# A nanobody against RimP, mutation by mutation

The target is ribosome maturation factor RimP from Thermoproteaceae.

Target sequence: MLLGLCLTRSILDYRPVAFLKSWGPYAKLTAVSGRSMYVRVLEGPCVGVSREVALSLYPYYGWGRMEIEAEFGVEPANPPKAVRAVMRVPFGISEAVVRRQLEGFPLYEGSVALEYLEHVEFGEVVHVEPHPGAVLVHETRLRLVEIPVEDDAVVFRIG

Starting nanobody, numbered sequentially along the chain: QVQLVESGGRLVQTGGSLRLSCAASGDTSSIAATGWFRQAPGKEREFVAAIDSTGVLTYYADSVAGRFTISRDNAKNTVALQMNSLKPEDTAIYYCAARVQRGHFTFTDYWGQGTQVTVSS

Computed backbone of the complex, before any changes:
Amino acid sequence: MLLGLCLTRSILDYRPVAFLKSWGPYAKLTAVSGRSMYVRVLEGPCVGVSREVALSLYPYYGWGRMEIEAEFGVEPANPPKAVRAVMRVPFGISEAVVRRQLEGFPLYEGSVALEYLEHVEFGEVVHVEPHPGAVLVHETRLRLVEIPVEDDAVVFRIG
Amino acid sequence: QVQLVESGGRLVQTGGSLRLSCAASGDTSSIAATGWFRQAPGKEREFVAAIDSTGVLTYYADSVAGRFTISRDNAKNTVALQMNSLKPEDTAIYYCAARVQRGHFTFTDYWGQGTQVTVSS
Repeated sequence: MLLGLCLTRSILDYRPVAFLKSWGPYAKLTAVSGRSMYVRVLEGPCVGVSREVALSLYPYYGWGRMEIEAEFGVEPANPPKAVRAVMRVPFGISEAVVRRQLEGFPLYEGSVALEYLEHVEFGEVVHVEPHPGAVLVHETRLRLVEIPVEDDAVVFRIG
Repeated sequence: QVQLVESGGRLVQTGGSLRLSCAASGDTSSIAATGWFRQAPGKEREFVAAIDSTGVLTYYADSVAGRFTISRDNAKNTVALQMNSLKPEDTAIYYCAARVQRGHFTFTDYWGQGTQVTVSS
């Protein structure tokens, strides 16, 4: 299936999401390289993939003038429910805030965008059980560790 | 930490061919993509070509498509740029870049020192 980038200009640009009319609620996307990921399927302003999905499956995205339409394998999926997850979050972000924003999404280790006080902050998913791509659900045992504020710390930015 | 060393830049005549090589060392297991950029005097650095870690995905700037070929040798941790039908406008310092995956969609780019390519009339 040929899919391009679909920008919502919202936090969904930084989530593992494909904007498709069917295949849902979850799908597995596979790039020509064999790289694959679980995504949540949502309706959006267009048919395509989020910025997060584009960068995850085509890592040189942004190195040139690219209009990303790329070949994807798309199949319905039933990713496991996350049993446990560990996250580092910016100071002041509660478990309630994390759950409100991330429940129903597959979790992948690494950087994760969160909205807080009308700003986008970045946390980190440290660990996901049984494996990366498991979906955060209300039953998930979620452990939050605060990210220390350091004098020389780099402010996380939307990439 | 990733270190990149380019080689193969030299003086060639218009219409000639040249092969550049980029050797990667250090923590290379997380390299998701490798590419070539170039910078001519007085101009901004521009993208030339990229290849993913599997060697399957390639991407070229329009100005070099059909003339240049990027390839990789995973056993040697090297990426090559075969440059054919060279033109004076290809004169530049050529930089190797490696995009290292730090998270699912988060990357850090590392750069080599550059190698000079000069194409004479």

All structures and outcomes here were computed, and none was tested by experiment.

## Trial 1: L57I + D109L

In the binder, L57 of CDR2 lay against target V32, S33, Y58 and Y60, while D109 of CDR3 hydrogen-bonded to target W63. The pair came out behind the starting design in the prediction. The variant had no reliable placement, so neither mutation could be singled out.

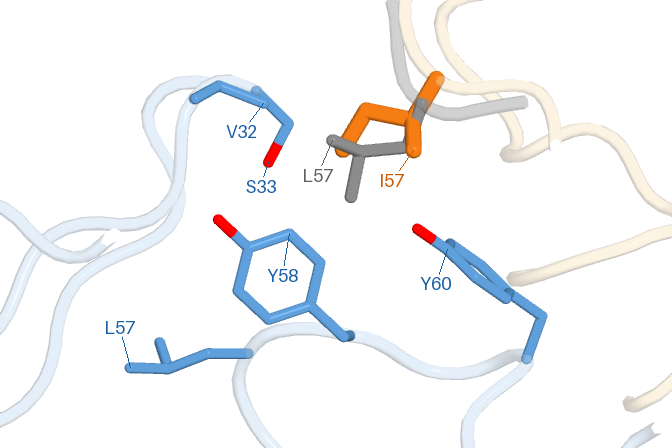
L57I near target V32, S33, Y58 and Y60, with the old side chain gray, the new one orange and target residues blue. These views use one predicted model apiece and draw its polar contacts as dashes; some don't hold up in repeat predictions, and the text doesn't count them.

## Trial 2: T58I + D109P

Binder T58 grazed target Y60, and D109 bonded to target W63. Predicted affinity rose, and this variant became the working design. I58 still only brushed Y60, and P109 made no lasting contact. The hydrogen bond was evidently dispensable, but the contacts did not explain the gain.

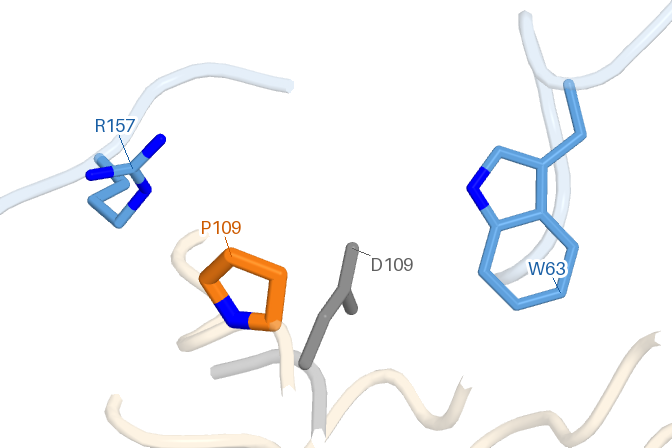
D109P with target W63 and R157.

## Trial 3: L57I + F105S

Binder L57 covered the target patch around Y58, and F105 in CDR3 rested on target Y14, E52 and L55. The calculation disfavored the pair. I57 kept leucine's contacts, whereas S105 shifted to target G110 and the S111 backbone. Binder H104 also lost a hydrogen bond to target S56, and F107 left target P59. Removing the aromatic ring probably unsettled the loop.

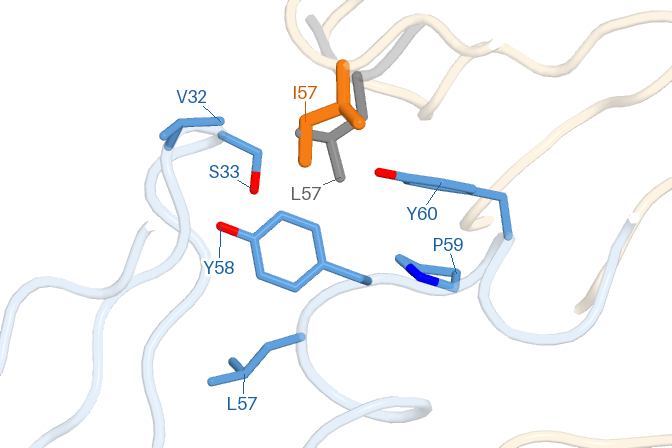
L57I among target V32, S33, Y58, P59 and Y60.

## Trial 4: R99I + F105R

Binder R99 hydrogen-bonded to the backbone of target P59 and Y61 and leaned on W63; F105 met target Y14, E52 and L55. Predicted affinity fell sharply, and no dependable complex emerged. Isoleucine cannot make arginine's side-chain hydrogen bonds, and arginine is a poor mimic of a phenyl ring, so either change could have mattered.

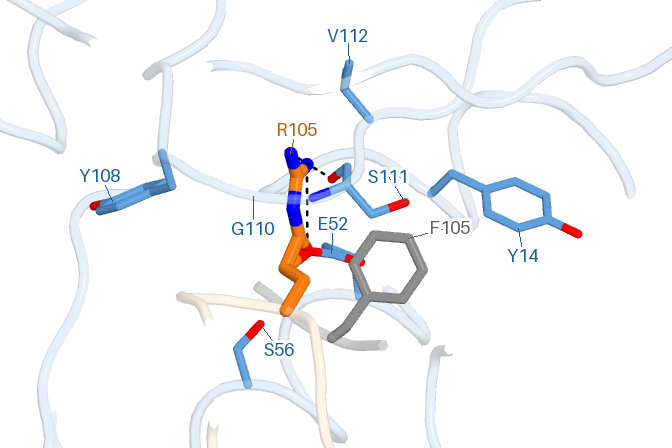
F105R near target Y14, E52, S56 and Y108.

## Trial 5: D52G + L57Y + G103S + T106A

Of these binder residues, only L57 was firmly engaged. D52 skimmed target S33, P59 and Y60, G103 skimmed E109 to S111, and T106 brushed S111. The variant came out far behind in the prediction. Its position on the target was uncertain, leaving the cause unresolved.

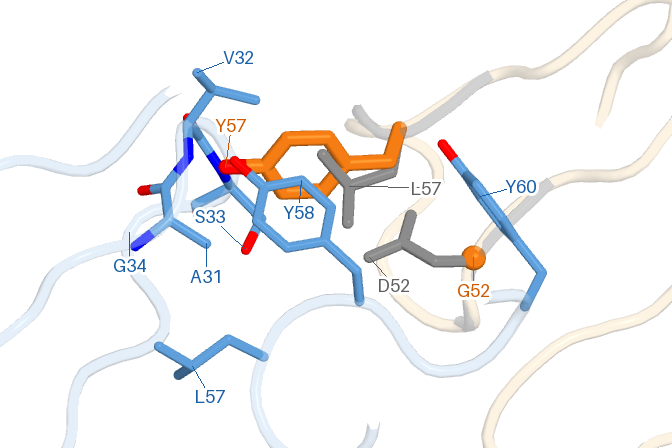
L57Y and D52G overlaid on the earlier pose, near target V32, S33, Y58 and Y60.

## Trial 6: G103R + T106W

Binder G103 and T106 both lay at the edge of the interface, near target S111. The calculation favored the pair, and both were carried into the working design.

The binder shifted. W106 settled on target L55, R103 only grazed S111, and binder R102 gained a backbone hydrogen bond with S111. Binder H104 gave up its contacts with target M37 and S56. Covering the hydrophobic L55 may have helped, though the rearrangement obscured each mutation's share.

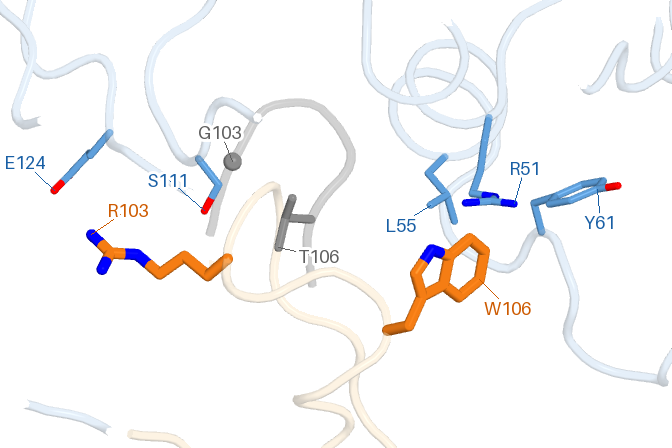
T106W and G103R near target L55, S111 and E124, with the old binder overlaid on the new pose.

## Trial 7: R99L + R102M

Binder R99 held the target backbone at P59 and Y61. R102 formed a salt bridge with target E52, hydrogen-bonded to S56 and S111, and lay on Y108. Predicted affinity dropped steeply, with no credible pose. The nonpolar replacements kept some bulk, but losing the arginines' charge and side-chain hydrogen bonds was a plausible cause.

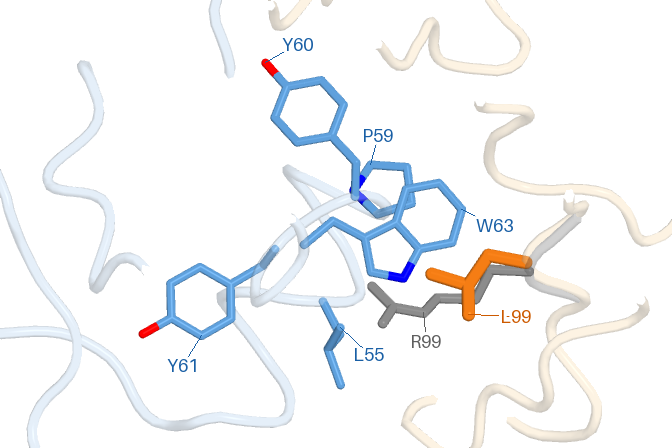
R99L overlaid on the earlier pose, near target L55, P59, Y61 and W63.

## Trial 8: R99W + H104M

Binder R99 lay on target L55 and W63 while bonding to the nearby backbone; H104 now made only glancing contact with target S111. The calculation strongly disfavored the variant and could not place it reliably. Since H104 was so lightly engaged, R99 was the likelier cause: a rigid indole would struggle to reproduce arginine's reach and bonding.

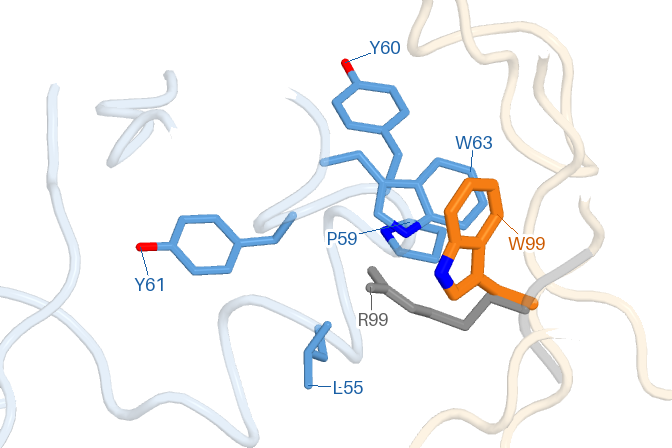
R99W overlaid on the earlier pose, near target L55, P59, Y61 and W63.

## Trial 9: G35E + Y59M

Binder G35 in CDR1 sat just within reach of target W63, and Y59 in CDR2 rested on target Y60. This pair finished far behind in the prediction, without a settled pose. Glutamate may have brought unwelcome bulk and charge beside W63, or methionine may have fitted Y60 less well than a ring did.

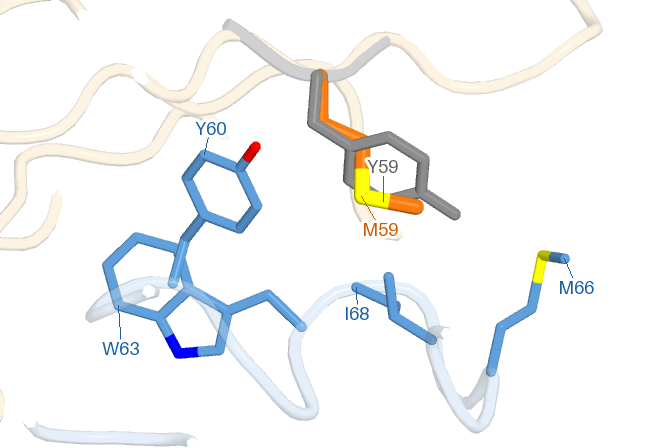
Y59M overlaid on the earlier pose, near target Y60, W63 and M66.

## Trial 10: G35Y + L57D + R102H + F105K

Binder G35 bordered target W63, L57 covered the Y58 patch, R102 paired with target E52, and F105 met target Y14 and E52. Predicted affinity fell a long way. With no trustworthy structure and changes in all three CDRs, little could be learned about any single position.

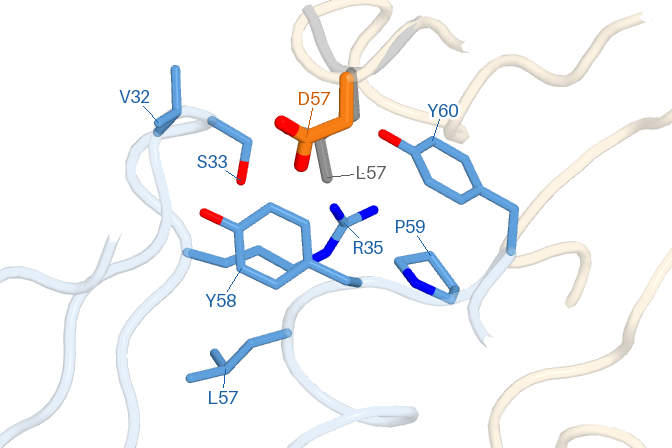
L57D overlaid on the earlier pose, near target V32, R35, Y58 and Y60.

## Trial 11: T34S + T54G + L57I + R102H

Binder T34 and T54 lightly touched target W63 and S33, respectively, while L57 and R102 held the contacts described above. The calculation disfavored the combination.

S34 and I57 preserved their predecessors' contacts, and G54 had no stable one. Binder A97 gained contact with target W63 as V56 left target V32. H102 merely brushed target S111. Histidine is shorter than arginine and usually neutral, so the lost salt bridge to target E52 was the most plausible cost.

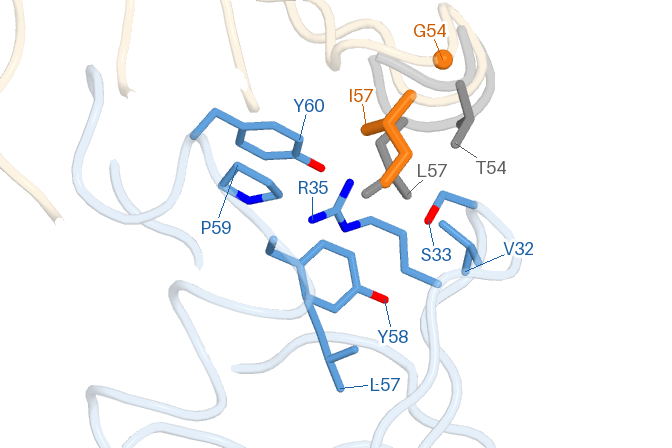
L57I and T54G near target V32, S33, Y58 and Y60.

## Trial 12: A32S + A97I + R99Y + R102L

Binder A32 sat against target P59, and A97 grazed target W63. R99 bonded to the backbone of that same target loop, and R102 paired with target E52. The variant came out far behind in the prediction and had no convincing pose. Every replacement of R99 had ended this way, suggesting that it anchored the binder, although it was never mutated alone.

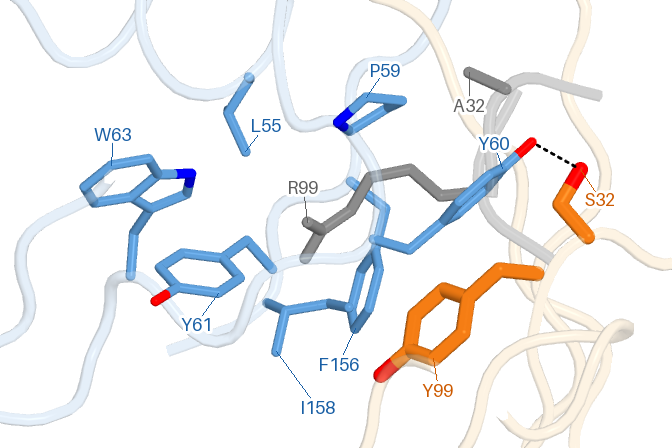
R99Y and A32S near target L55, P59, Y61 and W63.

## Trial 13: D52E + L57D + H104W + W106T

Binder D52 now formed a salt bridge with target R35 and touched P59, and L57 covered the Y58 patch. H104 grazed target S111, while W106 lay on target L55. Predicted affinity rose greatly, and this variant became the working design.

The pose moved again. Binder E52 kept the salt bridge and lay along target S33, R35 and P59. D57 stayed against target V32, Y58 and Y60 and added a hydrogen bond to Y60, so this site could accommodate the aspartate also present in trial 10.

W104 spread across target M37, S56, Y108 and E109, with backbone hydrogen bonds to E109 and S111. Binder R103 reached target E109 and the V125 backbone, and F105 gained target M37. Meanwhile T106 only brushed target S111, binder R102 lost its backbone bond there, and V56 left target V32. The broad indole and longer glutamate probably improved the fit, but neither was tested alone.

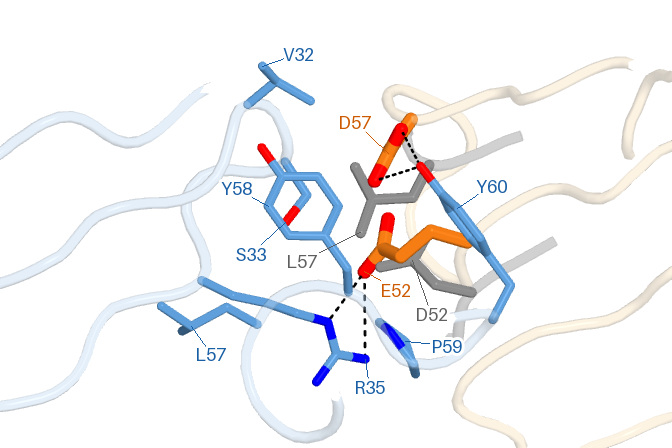
L57D and D52E near target V32, S33, R35, Y58, P59 and Y60.

## Trial 14: T34N + E52D + V56I + R103N

Binder T34 skimmed target W63, E52 paired with target R35, and V56 touched target S33. R103 lay on target E109 and G110, formed a salt bridge with E124 and bonded to the V125 backbone. The calculation strongly disfavored this set.

N34 and I56 made only faint contacts. D52 lost its salt bridge, and N103 retained only target G110. Binder W104 gained target P132 but lost M37, S56 and its S111 bond. The shorter side chains at 52 and 103 probably could not reach their charged partners in this pose.

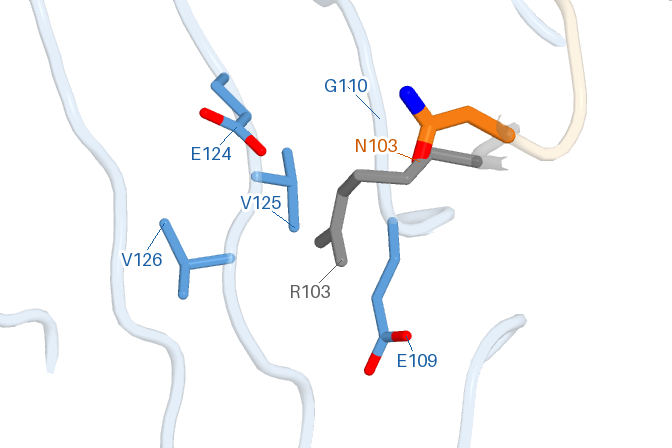
R103N near target E109, G110, E124 and V125.

## Trial 15: E52H + R103Y

Binder E52 and R103 formed salt bridges with target R35 and E124, respectively. Predicted affinity fell heavily.

H52 still touched target S33 and P59 but lost R35. Y103 lay on target E109 and G110 and hydrogen-bonded to E124, without the charge pairing or the V125 bond. Binder F105 gained target S56 and T106 bonded to the S111 backbone, but W104 left target M37 and S56, and V56 left S33. Packing and neutral hydrogen bonds apparently could not replace the salt bridges.

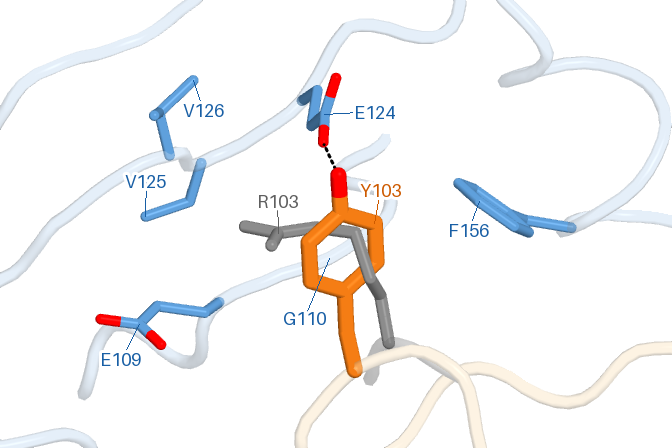
R103Y near target E109, G110, E124 and V125.

## What the predictions favor on RimP

The best design came from trial 13. It carried D52E + L57D + T58I + G103R + H104W + D109P and came out far ahead of the start, with a confidently predicted interface.

Final sequence: QVQLVESGGRLVQTGGSLRLSCAASGDTSSIAATGWFRQAPGKEREFVAAIESTGVDIYYADSVAGRFTISRDNAKNTVALQMNSLKPEDTAIYYCAARVQRRWFTFTPYWGQGTQVTVSS

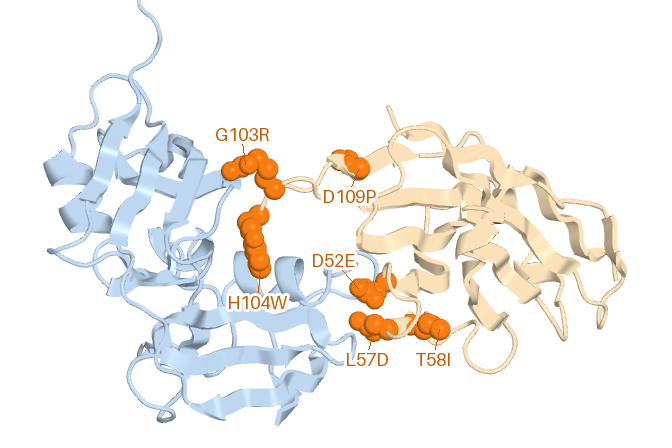
The final complex, with the target pale blue, the binder pale orange and side chains that differ from the start as orange spheres.

The predictions favored a close, largely nonpolar fit around the target loop from P59 to W63. Small binder residues A32, A33, A50 and A97 and aromatic F37, F47, Y59 and F107 supplied it, with R99 bonding to the loop's backbone. Aspartate at binder 57 fitted beside target Y60.

Long, charged side chains were favored at binder 52 and 103: glutamate facing target R35 and arginine facing target E124. Aromatic W104 and F105 covered target M37 and Y108, with the backbone at 104 bonding to target E109 and S111.

Disfavored variants replaced binder R99, enlarged G35, removed the ring at 105, or shortened or neutralized E52 and R103. Replacing R102 also fared poorly while it paired with target E52, though it was not a main contact in the final pose. All these mutations came in combinations, so each position's contribution remains an inference.